# Tuning a minibinder's interface with TsaE

The target was TsaE, a tRNA threonylcarbamoyladenosine biosynthesis protein from the bacterial candidate phyla.

Target sequence: MKIENPEQMHEYGKALAQHHSILLLEGELGAGKTTLIKGFAEGLGIDPNLVQSPTYAYLNTYADKLLHIDMYRLKSFEELIEKGILNQISEFETIVIEWPKWIDQLDLDTYLHIKIHKLSAELREIELLN

The binder was an 87-residue helical minibinder.

Starting sequence: NDPTPEEILRRMDESIDRFIRQQEEQFGGTPAFERFRRLVREDQAAHRAEAEALAARGLASEVAFVKQRLLIAALIHGYLLKQEAAQ

The site on TsaE combined a helical surface bearing hydrophobic F77, I81, L86 and I89 with loops carrying acidic E93, D107 and D109. The binder's third helix lay along it, from F65 beside target E93 to Y79 beside target E82. Binder R11 and R18, in the first helix, and K67, in the third, formed salt bridges with the target's D107 and D109 loop.

All interfaces were generated computationally, and the effects on binding were predicted from them rather than measured. Each design was made from the running best, initially the starting sequence.

## Design 1: H77R

With H77R on the binder, predicted binding went up relative to the starting sequence. Neither histidine nor arginine at this third-helix position kept a lasting contact with TsaE, so the contacts did not explain the gain. Arginine generally favors helices more than histidine does and may have steadied the binding helix. H77R was carried forward.

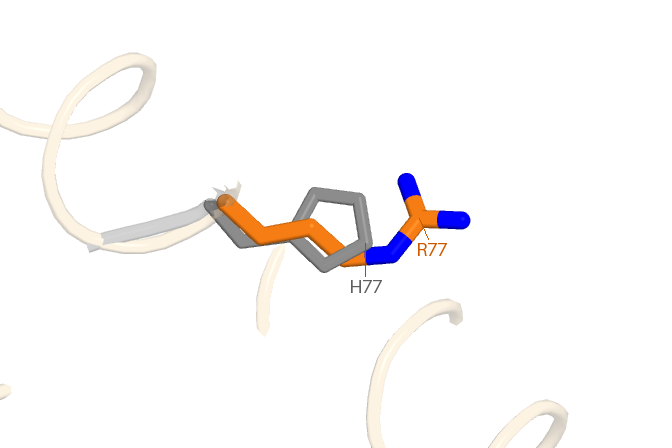
H77R is shown with the old side chain gray and the new one orange; target residues, blue in close-ups, are too distant to be drawn here. Here and below, any dashes link polar atoms that lie close in one sampled model; the text follows the consensus of the predictions, so the two can differ.

## Design 2: R11M/I76V/Y79H

R11M/I76V/Y79H was predicted to make the binder bind far worse than the running best. Binder R11 had formed a salt bridge with target D109, I76 had grazed target I81, L86 and N87, and Y79 had rested against target E78, I81 and E82, hydrogen bonding to the last.

The variant could not be placed reliably on TsaE. Removing a charge and shortening the other side chains may have loosened both ends of the interface, though no single replacement could be blamed. None was kept.

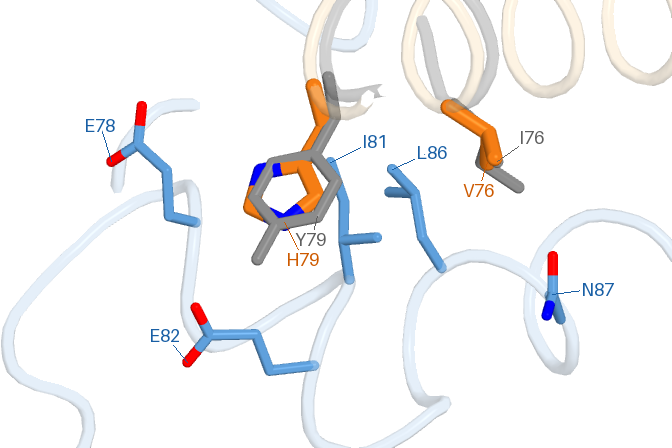
Binder replacements Y79H and I76V are shown with target E78, I81, E82, L86 and N87.

## Design 3: I8T

The modelled interaction of the I8T variant lost strength against the running best. In the first helix, isoleucine had leaned on target D109, whereas the smaller, more polar threonine found no regular partner. Binder K67 also lost its salt bridge and backbone hydrogen bond to target D107, and binder P3 left target T110. New packing of binder Q68 against target L108 and binder L75 against target L106 apparently did not compensate. I8 stayed.

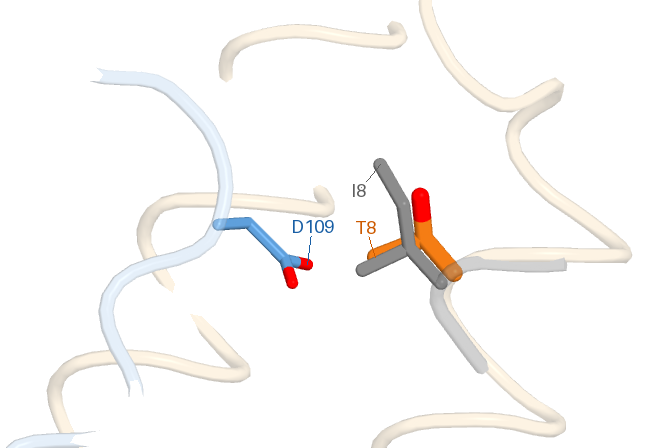
Binder replacement I8T is shown with target D109.

## Design 4: R69S

R69S probably gave a worse binder than the running best, according to the prediction. Arginine had reached from the third helix to lie against target S90, which the short serine only brushed. Losing a positive charge near target E91 may also have mattered. The replacement was dropped.

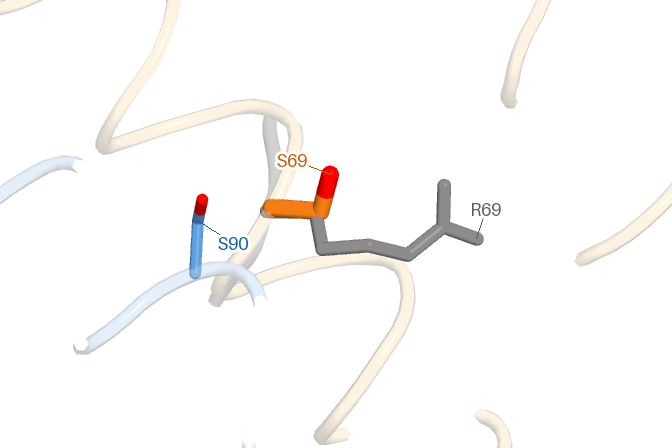
Binder replacement R69S is shown with target S90 and E91.

## Design 5: A46R

A46R had essentially no effect on predicted binding. The position lay in the binder's second helix, where neither alanine nor arginine engaged TsaE consistently. Extra positive charge at this spot brought no evident benefit, and the running best was unchanged.

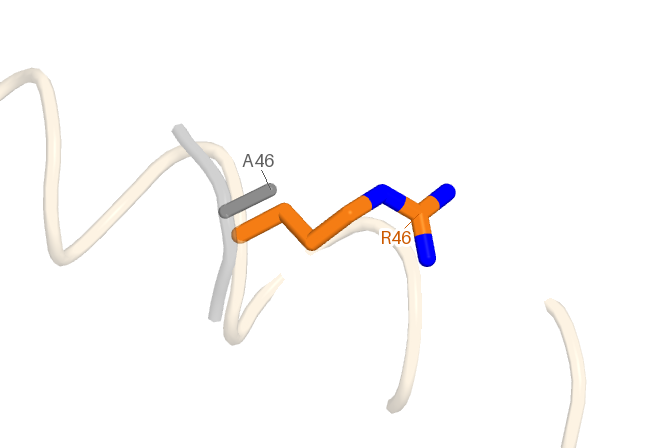
Binder replacement A46R is shown, with no target residue near enough to draw.

## Design 6: F65Y/Q68A

Carrying F65Y/Q68A, the modelled complex appeared far less stable than the running best. In the third helix, F65 had covered target E91, F92 and E93, while Q68 had hydrogen bonded to the backbone of target I89.

No dependable binding arrangement emerged for the variant. Alanine's side chain cannot make that hydrogen bond, and tyrosine adds a hydroxyl that needs room and a partner, so either change could have contributed. Both were discarded.

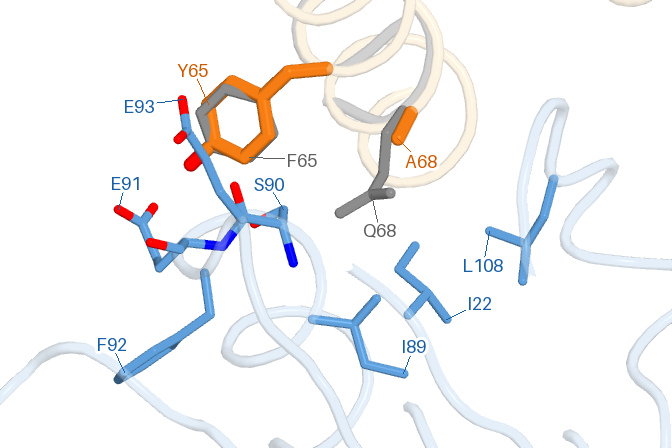
The F65Y/Q68A variant is laid onto the earlier design's pose, with target I22, I89, S90, E91, F92, E93 and L108.

## Design 7: A55E/A64R

With A55E/A64R, computed binding fell far below the running best. Binder position 55, in the second helix, had no regular target partner before or after. In the third helix, A64 had lightly touched target D109, whereas R64 hydrogen bonded to target S21.

Meanwhile, binder P3, I8 and F65 lost their packing against target T110, D109 and F92, respectively. Binder Q68 gained contact with target L108, but binder E62 came near the like-charged target E93. The bulky arginine may have shifted the binder, although it was not tested alone. Neither replacement was kept.

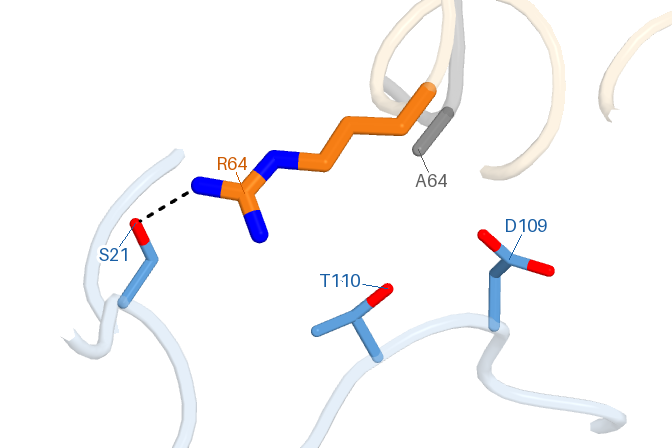
Binder replacement A64R is shown with target S21, D109 and T110.

## Design 8: R69L

R69L was expected to make the binder bind far worse than the running best. Arginine's contact with target S90 gave way to a complex with no well-defined geometry. Leucine suits helices but is branched and uncharged, which suggested that hydrophobic bulk could not substitute for a long, basic side chain on this polar patch. R69 remained.

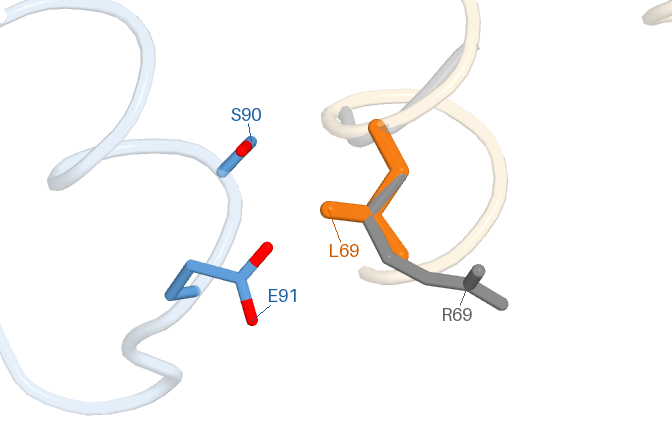
The R69L variant is laid onto the earlier design's pose, with target S90 and E91.

## Design 9: I72L

The I72L variant's predicted interaction was much weaker than that of the running best. Leucine still met target L86, I89 and S90 from the middle of the third helix, as isoleucine had. Elsewhere, however, binder P3, R69 and L75 lost their packing against target T110, S90 and L86, respectively, while binder Q68 picked up target L108.

These isomers differ only in where they branch, so side-chain shape here probably influenced how the whole helix was seated. I72 was retained.

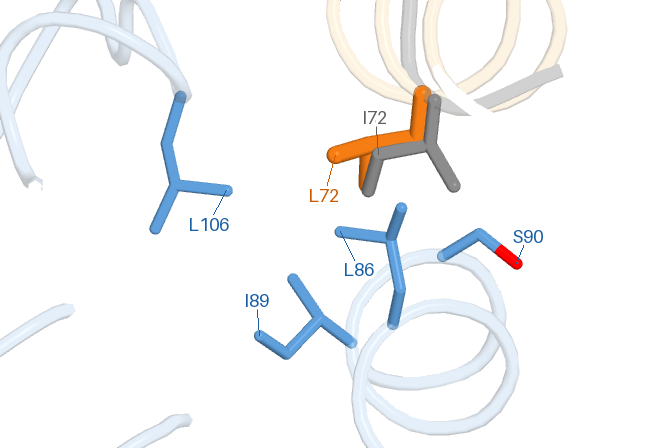
Binder replacement I72L is shown with target L86, I89, S90 and L106.

## Design 10: A64P/R69L/L71V

A64P/R69L/L71V greatly weakened predicted binding. Binder A64 had skimmed target D109, R69 had contacted target S90, and L71 had rested on target D107. The variant's placement was uncertain. R69L had already been very damaging alone, so any added cost from proline and valine, both poorer helix formers than the residues they replaced, could not be separated. The set was rejected.

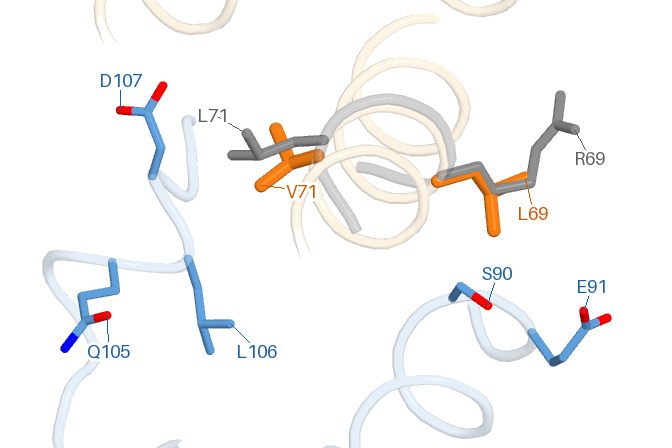
Binder replacements L71V and R69L are laid onto the earlier design's pose, with target S90, E91, Q105, L106 and D107.

## Design 11: F33Y/S61R/R69K

F33Y/S61R/R69K was predicted to give a better binder than the running best. Binder positions 33, in the second helix, and 61, in the third, made no persistent target contact before or after. K69 lay against target S90 just as arginine had.

Lysine preserved the long, positive side chain that serine and leucine lacked, which may explain why it was tolerated. The contacts did not reveal the source of the gain. All three replacements were carried forward.

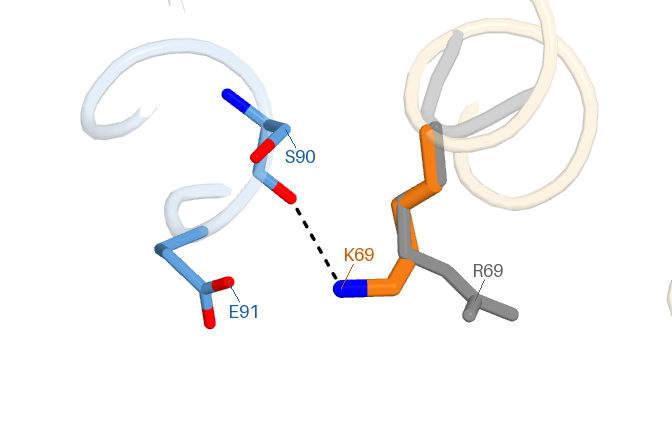
Binder replacement R69K is shown with target S90 and E91.

## Design 12: F65Y

Carrying F65Y alone, the computed complex appeared less stable than the running best. Phenylalanine had spanned target S90, E91, F92 and E93, but tyrosine held only F92 and E93. A salt bridge between binder K82 and target E78 also disappeared. The added hydroxyl may have displaced the ring from its snug position. F65 stayed.

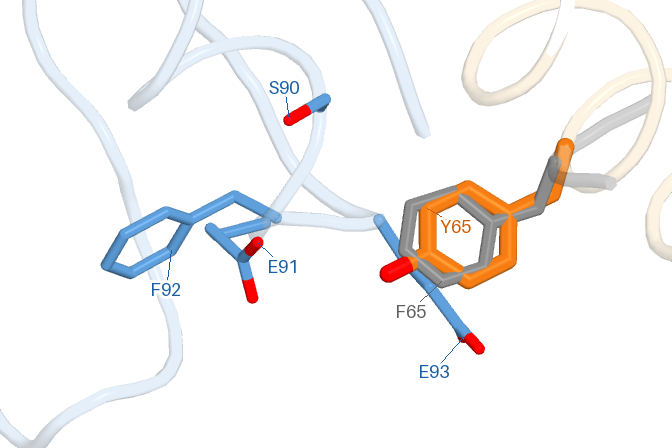
Binder replacement F65Y is shown with target S90, E91, F92 and E93.

## Design 13: Q22E

With Q22E on the binder, predicted binding was about level with the running best. Neither residue at this first-helix position held on to TsaE, which probably explained why a new negative charge was tolerated despite the acidic site. It was not adopted.

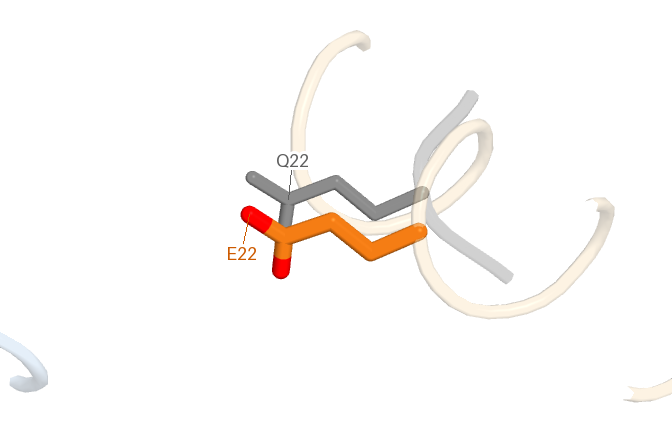
Binder replacement Q22E is shown, with no target residue near enough to draw.

## Design 14: K69Q/L75P

K69Q/L75P was predicted to make the binder bind far worse than the running best. Binder K69 had met target S90 and L75 had met target L86, but the variant found no convincing placement. Proline lacks the backbone hydrogen that a helix needs and may have distorted the third helix, while glutamine removed the charge at position 69. Their effects were not separated, and neither was kept.

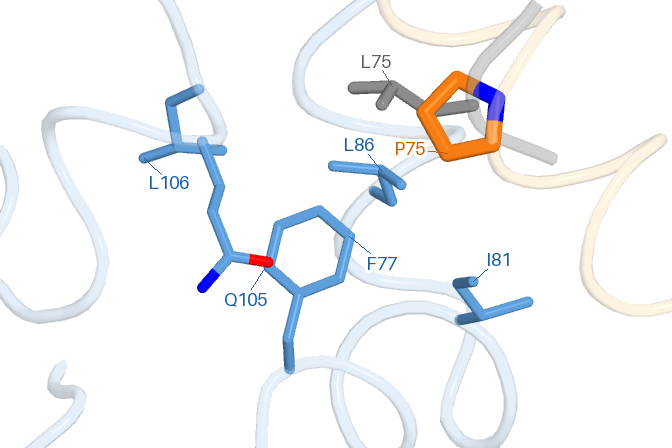
Binder replacement L75P is shown with target F77, I81, L86, Q105 and L106.

## Design 15: F65W/K69Y/I76E

The modelled interaction of the F65W/K69Y/I76E variant lost much strength against the running best. Where binder F65 had covered target S90 through E93, tryptophan reached only E93. Y69 gave up lysine's contact with target S90, and E76 grazed only target N87, where isoleucine had also brushed I81 and L86.

Binder R61 gained a salt bridge with target E93, but binder Q68 lost its hydrogen bond to the backbone of target F92. Bulky rings and an acid beside a hydrophobic patch were all plausible liabilities. The running best stood.

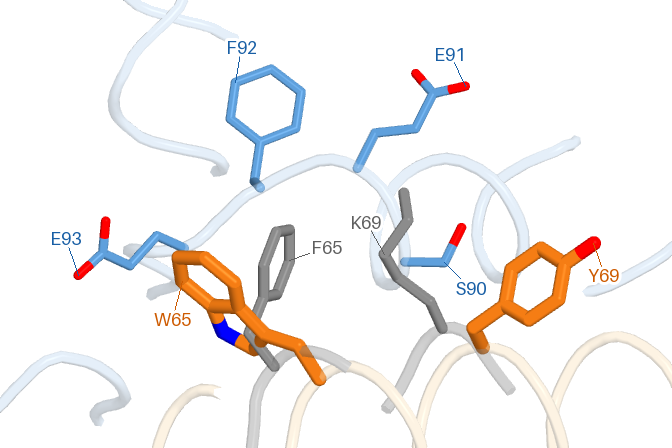
Binder replacements F65W and K69Y are shown with target S90, E91, F92 and E93.

## Design 16: Q68K/L75I

Q68K/L75I improved predicted binding over the running best. K68 preserved glutamine's hydrogen bonds to the backbone of target I89 and F92 and added packing against target I89, S90 and L108. Binder position 75 exchanged its contact with target L86 for one with target F77.

Lysine's amino group can donate hydrogen bonds to backbone carbonyls while its carbon chain lies against nonpolar neighbors. That may have helped, though isoleucine's new contact could also have contributed. Both replacements were kept.

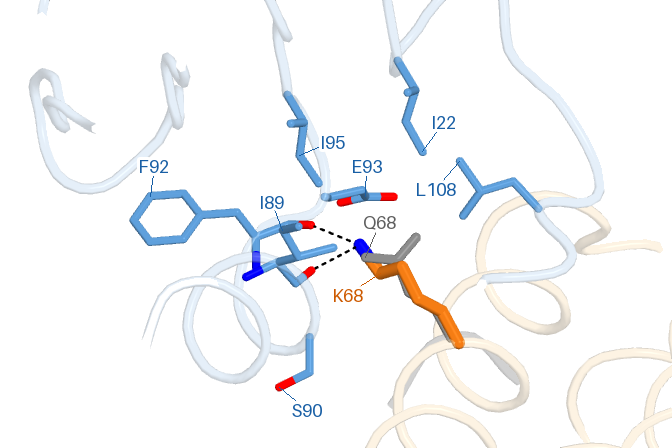
Binder replacement Q68K is shown with target I22, I89, S90, F92, E93, I95 and L108.

## What TsaE wants from a binder

Design 16 was the overall best, combining F33Y/S61R/Q68K/R69K/L75I/H77R. It was predicted to bind far better than the starting sequence, with a confidently modelled interface.

Final sequence: NDPTPEEILRRMDESIDRFIRQQEEQFGGTPAYERFRRLVREDQAAHRAEAEALAARGLAREVAFVKKKLLIAAIIRGYLLKQEAAQ

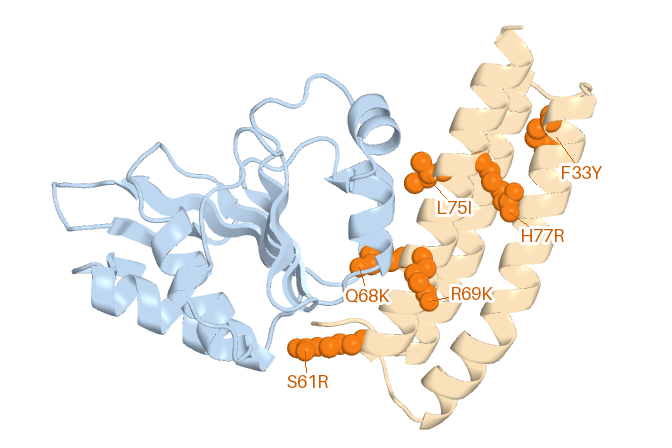
The whole final complex is shown with the target pale blue, the binder pale orange and side chains that differ from the start as orange spheres.

The predictions favored a binder whose third helix carried most of the interface. Its packing came from phenylalanine at 65 against target E91 and E93, isoleucine at 72 against target L86, I89 and S90, and L71, I75 and Y79 against target L106, F77 and I81, respectively. Single replacements supported the preferences at 65 and 72, while the others were changed only in combinations.

They also favored long, basic side chains with suitable partners: binder K68 at the backbone of target I89 and F92, K69 over target S90, and R11, R18 and K67 at target D107 and D109, with hydrophobic binder I8 alongside. In the final complex, binder R61 also hydrogen bonded to the backbone of target H19.

The predictions disfavored serine or leucine at binder position 69, threonine at 8, and even the conservative changes F65Y and I72L. Combinations containing a third-helix proline, arginine at 64 or alanine at 68 also fared poorly, making those choices worth avoiding.